# Side-chain edits in a minibinder against a ryegrass repeat protein

A helix-borne tyrosine, able to offer both an aromatic face and a hydrogen bond, is the most distinctive residue of this site. The target is pentatricopeptide repeat-containing protein At5g10690-like isoform X2 from Lolium perenne, possibly just one domain of it. All structures and binding effects here are computed, not measured, and may be mistaken.

Target: MRRANALVAHFRQVLYEGQSVLLYNLLMKGYIKSNFPLGALTVKDEILRQGLKPDRLTYNTIIFACVKSEEIEKAFQFLKDMKEEAKRDGNPELLPDAVTYTTLLKLLKHVAGFRK

Starting binder: MSKPEYIPELVEKIAKKAKPKGMPKLREIVRKAVKAMKAQSDEEKAEVIAELKAFLAEVEAEN

Predicted complex (target, then binder):
């Protein structure tokens, strides 16, 4: 199929541009879209094993996977992790942003709505 | 000109068609792609491309 060839051509482009963390971030989104968000939770460890550094998109995506999986404690642990990493590395671009907190608010709304 | 699909959306579409059952294979392909990039090895990159083609063929046959 010509569509499959286009997908391969795009994947080849990403491969030759060396966008390693981007591929993992997209893989996590794929886990979420395939209704298997729990699979996304282990991808951060794989990023680290490859010697790569998670970025803000990595954390925002894995926190969203936690929301979809109803993994409340893990979502807040990842929030804590990104803050600690940003401070340790002196990297303000890794601090939580509006997407981070909006994602967590979706989780809190579900919990609050259930209890109220 | 409509909004063309960009590379991130294409990967998500592959994963959606693969469903949970195909995700372990896709993850392995991504892992090998990252290793091929770090090695700067055209041979390893070509092997990853071949694996992706085979994976896509399997996904389409199983739909």
């Amino acid at each position: 199929m010509r569509r499959a060839n286009a997908l391969v051509a795009h994947f080849r482009q990403v491969l030759y541009e060396g966008q390693s963390v981007l591929l993992y971030n997209l893989l996590m989104k794929g886990y979420i879209k395939s209704n298997f968000p729990l699979g996304a939770l282990t991808v951060k460890d794989e990023i680290l094993r490859q010697g790569l550094k998670p970025d803000r998109l990595t954390y925002n995506t894995i926190i969203f996977a936690c929301v979809k999986s109803e993994e409340i404690e893990k979502a807040f642990q990842f929030l804590k992790d990104m803050k600690e990493e940003a401070k340790r590395d002196g990297n303000p671009e890794l601090l939580p942003d509006a997407v981070t907190y909006t994602t967590l608010l979706k989780l809190l709304k579900h919990v609050a709505g259930f209890r109220k | 000109m409509s909004k063309p699909e960009y590379i991130p959306e294409l990967v998500e579409k592959i994963a959606k068609k693969a469903k949970p059952k195909g995700m372990p294979k896709l993850r392995e392909i991504v892992r090998k792609a990252v290793k091929a990039m770090k090695a700067q090895s055209d041979e390893e990159k070509a092997e990853v491309i071949a694996e992706l083609k085979a994976f896509l063929a399997e996904v389409e046959a199983e739909n």

The 63-residue binder has three helices. Each variant is made from the best design so far and compared with it. Edits always refer to the binder, and target residues are labelled as such.

## 1. R27Q/D42E

R27Q/D42E leaves predicted binding about level. In helix 2, R27 hydrogen-bonds to target T42 but sits near the like charge of target R49. Q27 bonds to target Y31 and E46 instead, perhaps an even trade. Position 42, in helix 3, only grazes target Y16 either way. The starting design is retained.

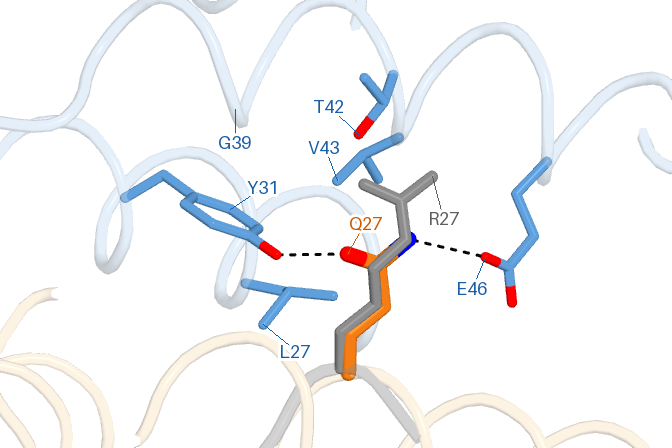
R27Q near target Y31, T42 and E46, with the old side chain gray, the new one orange and target residues blue. Only one of the repeated predictions is pictured each time, with dashes for its possible hydrogen bonds; the text follows the consensus of the predictions, so the two can differ.

## 2. L26F/R27F/K38R

With L26F/R27F/K38R, all in helix 2, the design is a better predicted binder. The binder repositions, and F27 lies against target K29, G30 and K33, while F26 loses the leucine's hold on target L27. R38 exchanges hydrogen bonds to target Q50 for a salt bridge with target E46. That pairing may help, as may removing the positive charge near target R49. All three edits are kept.

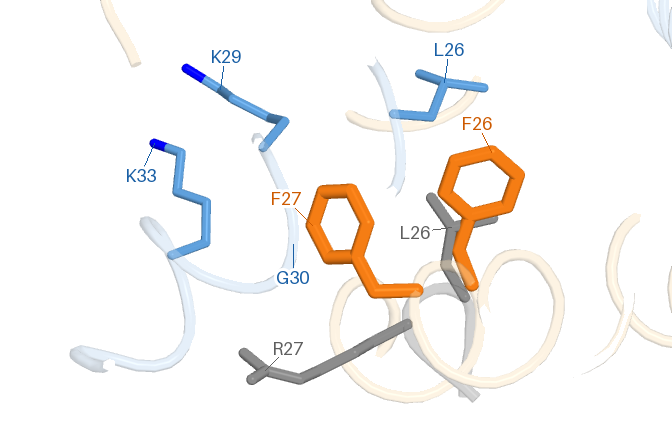
R27F and L26F with target L26, K29, G30 and K33.

## 3. I7Y/L10D/M37Y

I7Y/L10D/M37Y comes out far behind in the prediction, with no reliable binding arrangement. In helix 1, I7 had met target L26 and K29, and L10 target R3 and L7. M37 had rested on target G18, L23 and Y24. Two bulky rings and a carboxylate may fit these largely nonpolar contacts poorly.

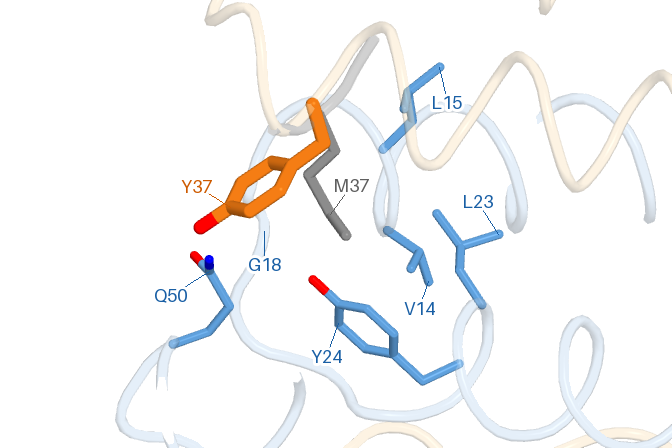
M37Y overlaid on the earlier pose, near target G18, L23 and Y24.

## 4. P20R/M37I

P20R/M37I is expected to help. P20, early in helix 2, had no lasting contact, whereas R20 reaches target F36, whose ring can accommodate an arginine lying against it. As the binder shifts, I37 keeps target G18 and trades target L23 and Y24 for L15 and S20. Either edit could be responsible, and both are carried forward.

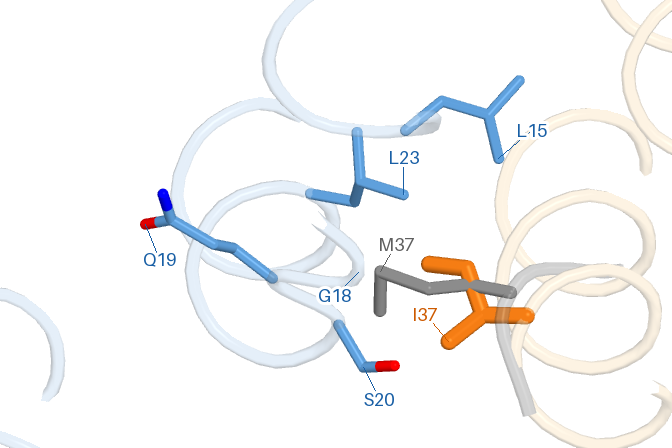
M37I with target L15, G18, S20 and L23.

## 5. L10I/A33K/I37N

L10I/A33K/I37N gives a much poorer predicted binder, which cannot be placed with confidence. A33 had sat against target F11, I37 against target L15, and L10 against target R3, A6 and L7. A long, charged lysine and a polar asparagine plausibly disrupt the nonpolar contacts of helix 2.

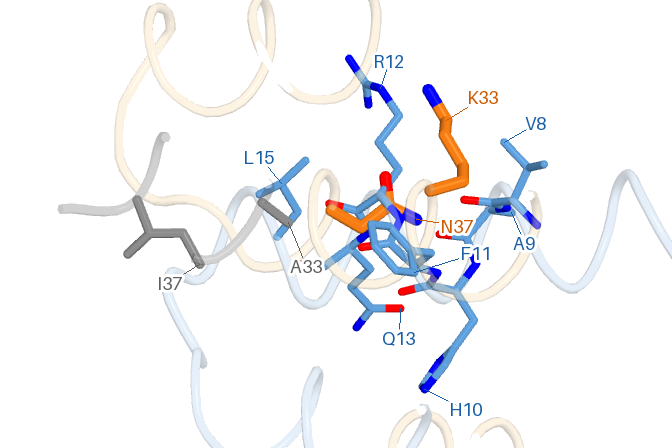
I37N and A33K overlaid on the earlier pose, near target F11 and L15.

## 6. I7V/L10K/P24E

The prediction puts I7V/L10K/P24E behind. The shorter V7 loses target H10, K10 retains only target L7, and E24 gives up a marginal touch on target Y31. The binder moves, gaining a salt bridge from E12 to target K29 but separating R20 from target F36. The lost packing may outweigh the new charge pair.

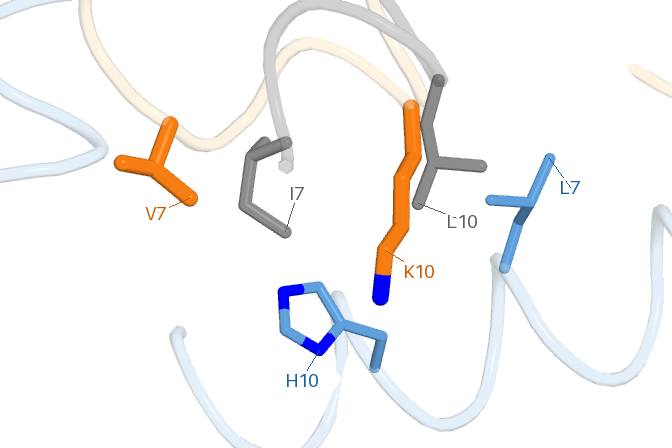
L10K and I7V with target L7 and H10.

## 7. K13R/L52M

K13R/L52M is expected to hurt considerably. R13, in helix 1, brings its positive charge close to target R3, which the lysine only brushed. M52, in helix 3, keeps target F11 but loses target V8, and R20 again leaves target F36. Repulsion and looser packing could explain why such conservative edits cost so much.

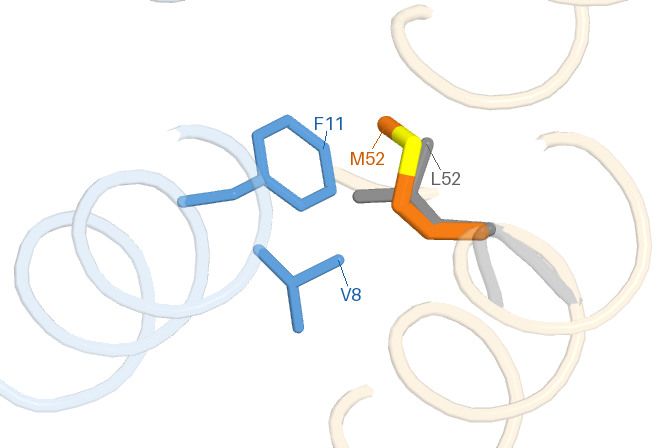
L52M with target V8 and F11.

## 8. M23S/V34M/V48M

Predicted binding falls sharply with M23S/V34M/V48M, and no dependable complex emerges. M23 had covered target G30 and Y31, a surface that serine is probably too short to span. V34 had fitted against target S20 and Y24, and V48 against target F11 and L15, where longer methionines may be crowded.

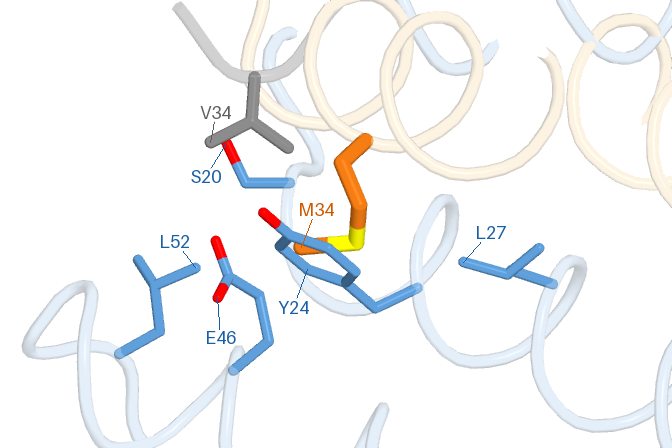
V34M overlaid on the earlier pose, near target S20 and Y24.

## 9. R31H/A33P/L52T

R31H/A33P/L52T is a far poorer predicted binder, with its position unresolved. R31 had formed a salt bridge with target E46, which a shorter, mostly neutral histidine is unlikely to preserve. Proline may distort helix 2 where A33 met target F11, and threonine offers target V8 and F11 less nonpolar surface than L52 did.

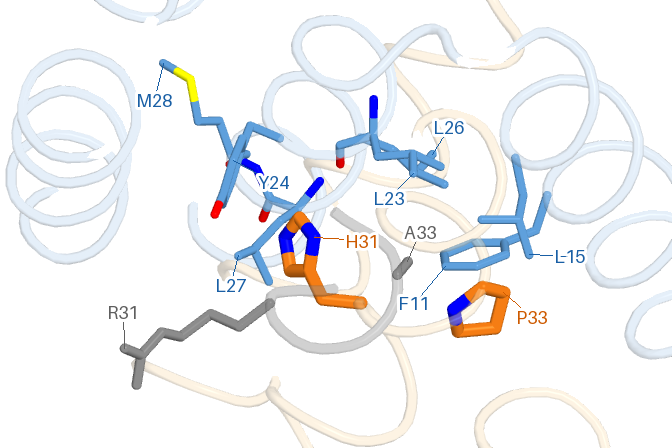
R31H and A33P overlaid on the earlier pose, near target F11, Y24 and L27.

## 10. A15K/R31Q

A15K/R31Q also lands far behind in the prediction and yields no trustworthy placement. A15, in helix 1, had nestled against target G30 and S34, probably leaving little room for lysine. Glutamine removes the charge that R31 paired with target E46, and relief from nearby target R49 does not appear to compensate.

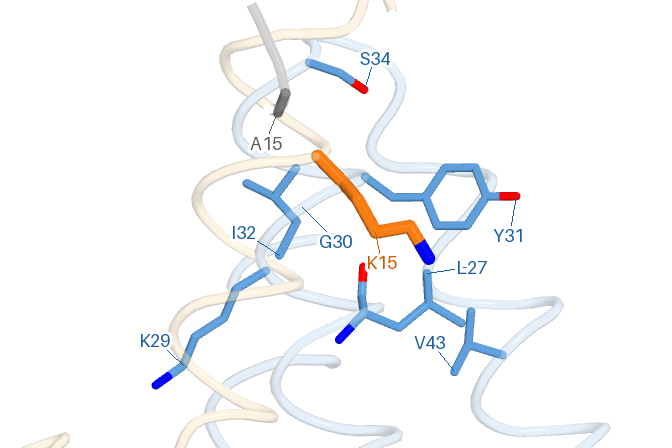
A15K overlaid on the earlier pose, near target G30 and S34.

## 11. M23L/V34G/I37L

A large predicted loss follows M23L/V34G/I37L, whose binding geometry is uncertain. Glycine removes the side chain that met target S20 and Y24 and may loosen helix 2. The leucines remain nonpolar but change the shapes offered to target Y31 at position 23 and target L15 at position 37.

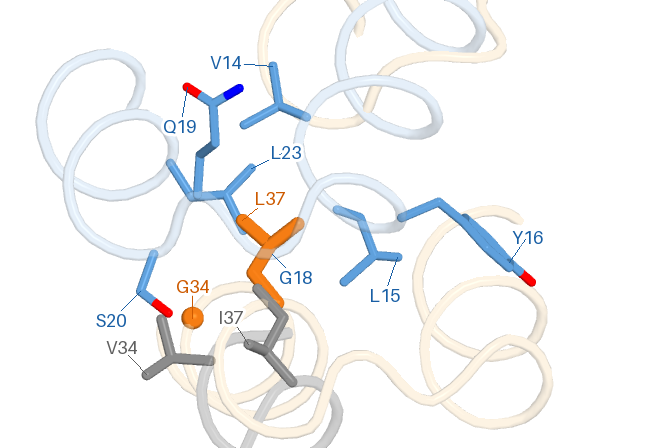
I37L and V34G overlaid on the earlier pose, near target L15, G18 and S20.

## 12. I14V/M23Q/R38H

I14V/M23Q/R38H makes a poorer predicted binder. V14 scarcely reaches target L7, and Q23 loses the methionine's contacts with target G30 and Y31. H38 touches and hydrogen-bonds to target Y24, replacing the arginine's bond to target Q50. In the shifted complex, this seems insufficient to offset the lost nonpolar contact.

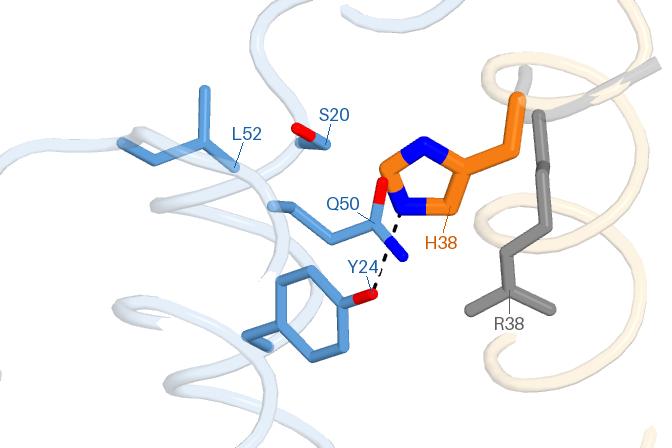
R38H with target Y24 and Q50.

## 13. K13A/M23E/F27N

K13A/M23E/F27N is expected to hurt greatly, and the binder has no convincing placement. K13 was peripheral, but M23 and F27 both leaned on target Y31, with F27 also covering target L27, V43 and E46. A carboxylate and a small amide probably cannot replace that packing.

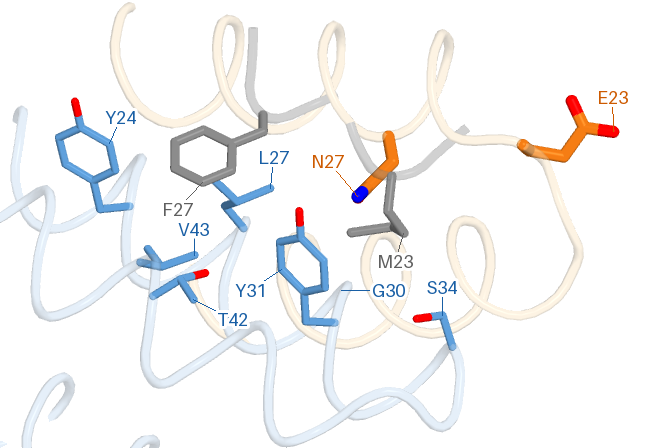
F27N and M23E overlaid on the earlier pose, near target L27, Y31 and V43.

## 14. P8I/F27H/K32R

P8I/F27H/K32R comes out far ahead in the prediction. P8 had touched target K29, while I8 settles against target Q19, L22 and L23. Helix 1 shifts, bringing I7 and V11 onto target L23 as L10 leaves target R3 and L7.

H27 keeps a ring against target L27, Y31 and E46 and adds hydrogen bonds to the last two, which phenylalanine cannot make. Position 32 has no persistent contact before or after. The leucine contacts and new bonds are both plausible causes, and this variant becomes the best design so far.

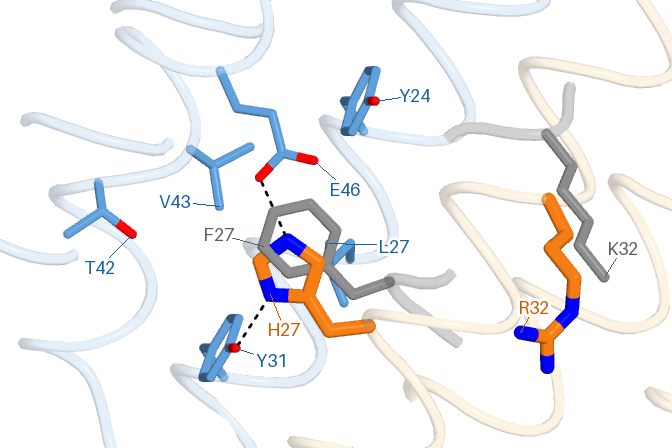
F27H and K32R with target L27, Y31 and E46.

## 15. P4T/H27R/I37M

P4T/H27R/I37M makes little difference to predicted binding. R27 keeps target L27 and the bond to target Y31, and bonds to target T42 instead of E46. M37 keeps target Q19 and swaps target Y16 for L23, while position 4 still only skims target Q19. These look like comparable contacts, and the edits are not adopted.

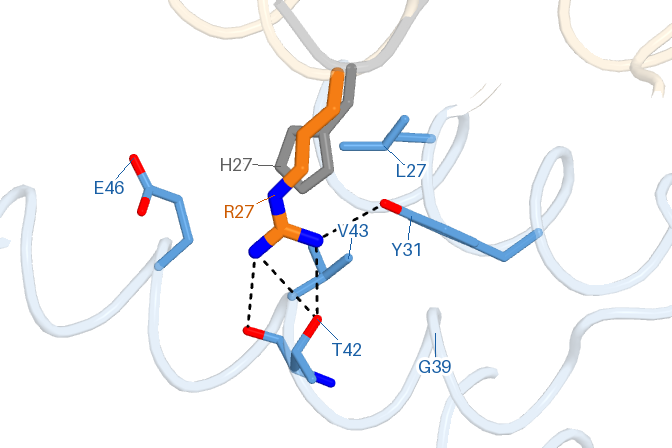
H27R with target Y31, T42 and E46.

## 16. P4W/A18N/M23W

The prediction places P4W/A18N/M23W far behind. Yet W4 meets target Q19, and the backbone of loop residue N18 bonds to target S34. W23 keeps the methionine's partners, adds target L27 and F36, and also bonds to target S34. I8 loses target Q19, but the contacts do not explain so large a drop.

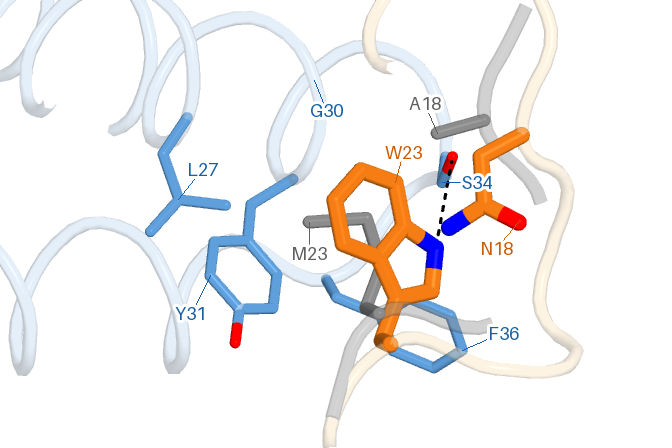
M23W and A18N with target Y31, S34 and F36.

## 17. A18S/V30F/R38L

With A18S/V30F/R38L, the design is a much poorer predicted binder and has no credible docked structure. V30 had fitted against target L23 and L27, where phenylalanine may be too large. Leucine cannot reproduce the hydrogen bond from R38 to the backbone of target Q50. A18 had made only glancing contacts.

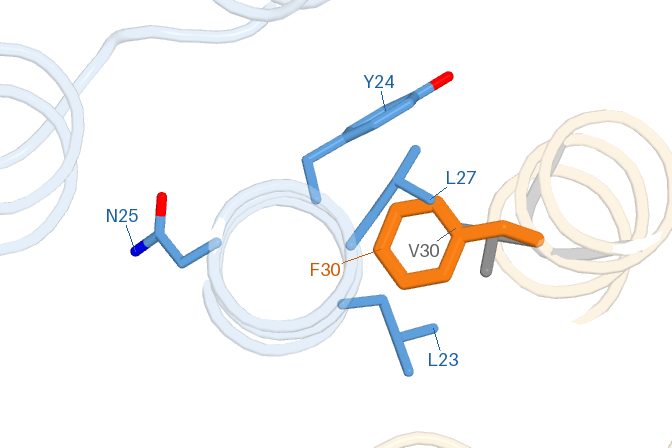
V30F overlaid on the earlier pose, near target L23 and L27.

## 18. P4E/I8E

P4E/I8E is expected to hurt badly, leaving the binder's location in doubt. P4 had hardly engaged target Q19, but I8 had lain against target Q19, L22 and L23. Placing a carboxylate on those leucines is the likelier cause, although the edits are not tested separately.

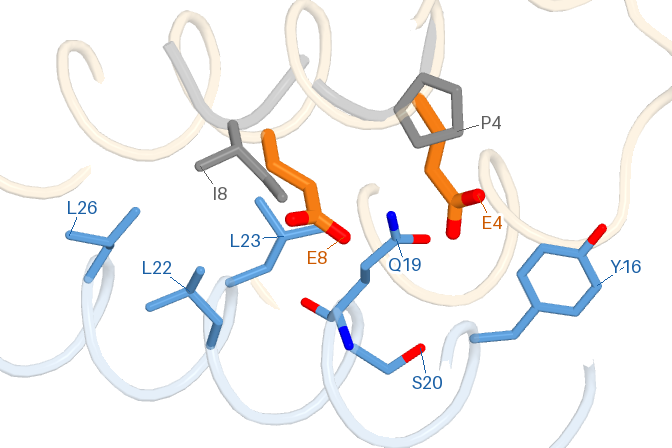
I8E and P4E overlaid on the earlier pose, near target Q19, L22 and L23.

## 19. E12Y/M23H/R31H

E12Y/M23H/R31H finishes far behind in the prediction. The binder docks differently, with Y12 against target I72, F76 and F114, whereas E12 had touched target L26. Neither histidine holds a contact, so the packing of M23 on target Y31 and the salt bridge from R31 to target E46 disappear. Those losses may release the original site.

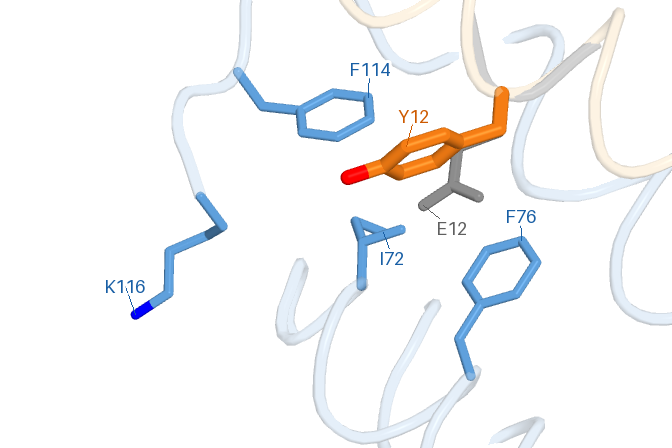
E12Y with target I72, F76 and F114.

## The best design and what the target favors

Variant 14 is the best overall, a far better predicted binder than the start, with a confidently modelled interface. It carries P8I/P20R/L26F/R27H/K32R/M37I/K38R.

Final binder: MSKPEYIIELVEKIAKKAKRKGMPKFHEIVRRAVKAIRAQSDEEKAEVIAELKAFLAEVEAEN

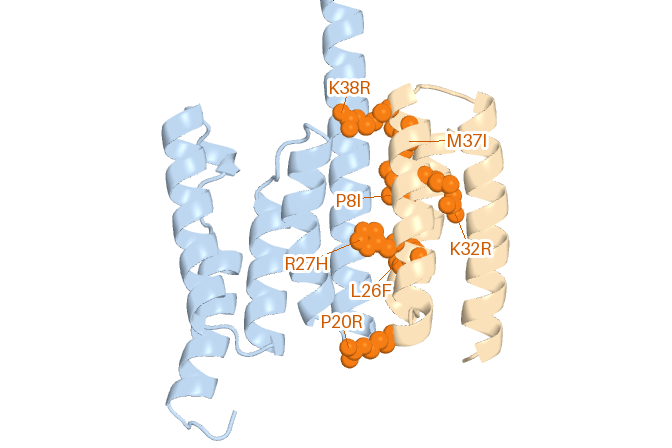
The final complex, with the target pale blue, the binder pale orange and side chains that differ from the start as orange spheres.

Every variant combines edits, so preferences at single positions remain inferences. The predictions favor compact nonpolar side chains along the target's leucine-rich helix: binder I7, I8 and V11 share target L23, while V30 and V34 continue across target L23, Y24 and L27. F26 also meets target L27. Isoleucine or methionine suits binder position 37, near target Q19.

Around target Y31, the predictions favor packing combined with hydrogen bonding. Histidine at binder position 27 supplies both, and arginine appears comparable. Methionine is the choice at binder position 23, since every variant replacing it falls behind. Arginines serve the edges, with R20 against target F36, R31 paired with target E46 and R38 bonded to the backbone of target Q50.

The predictions disfavor charge at binder position 8, bulk at 30, either glycine or a longer side chain at 34, and loss of the positive charge at 31. Extra contacts from large aromatic residues do not by themselves make a better predicted binder.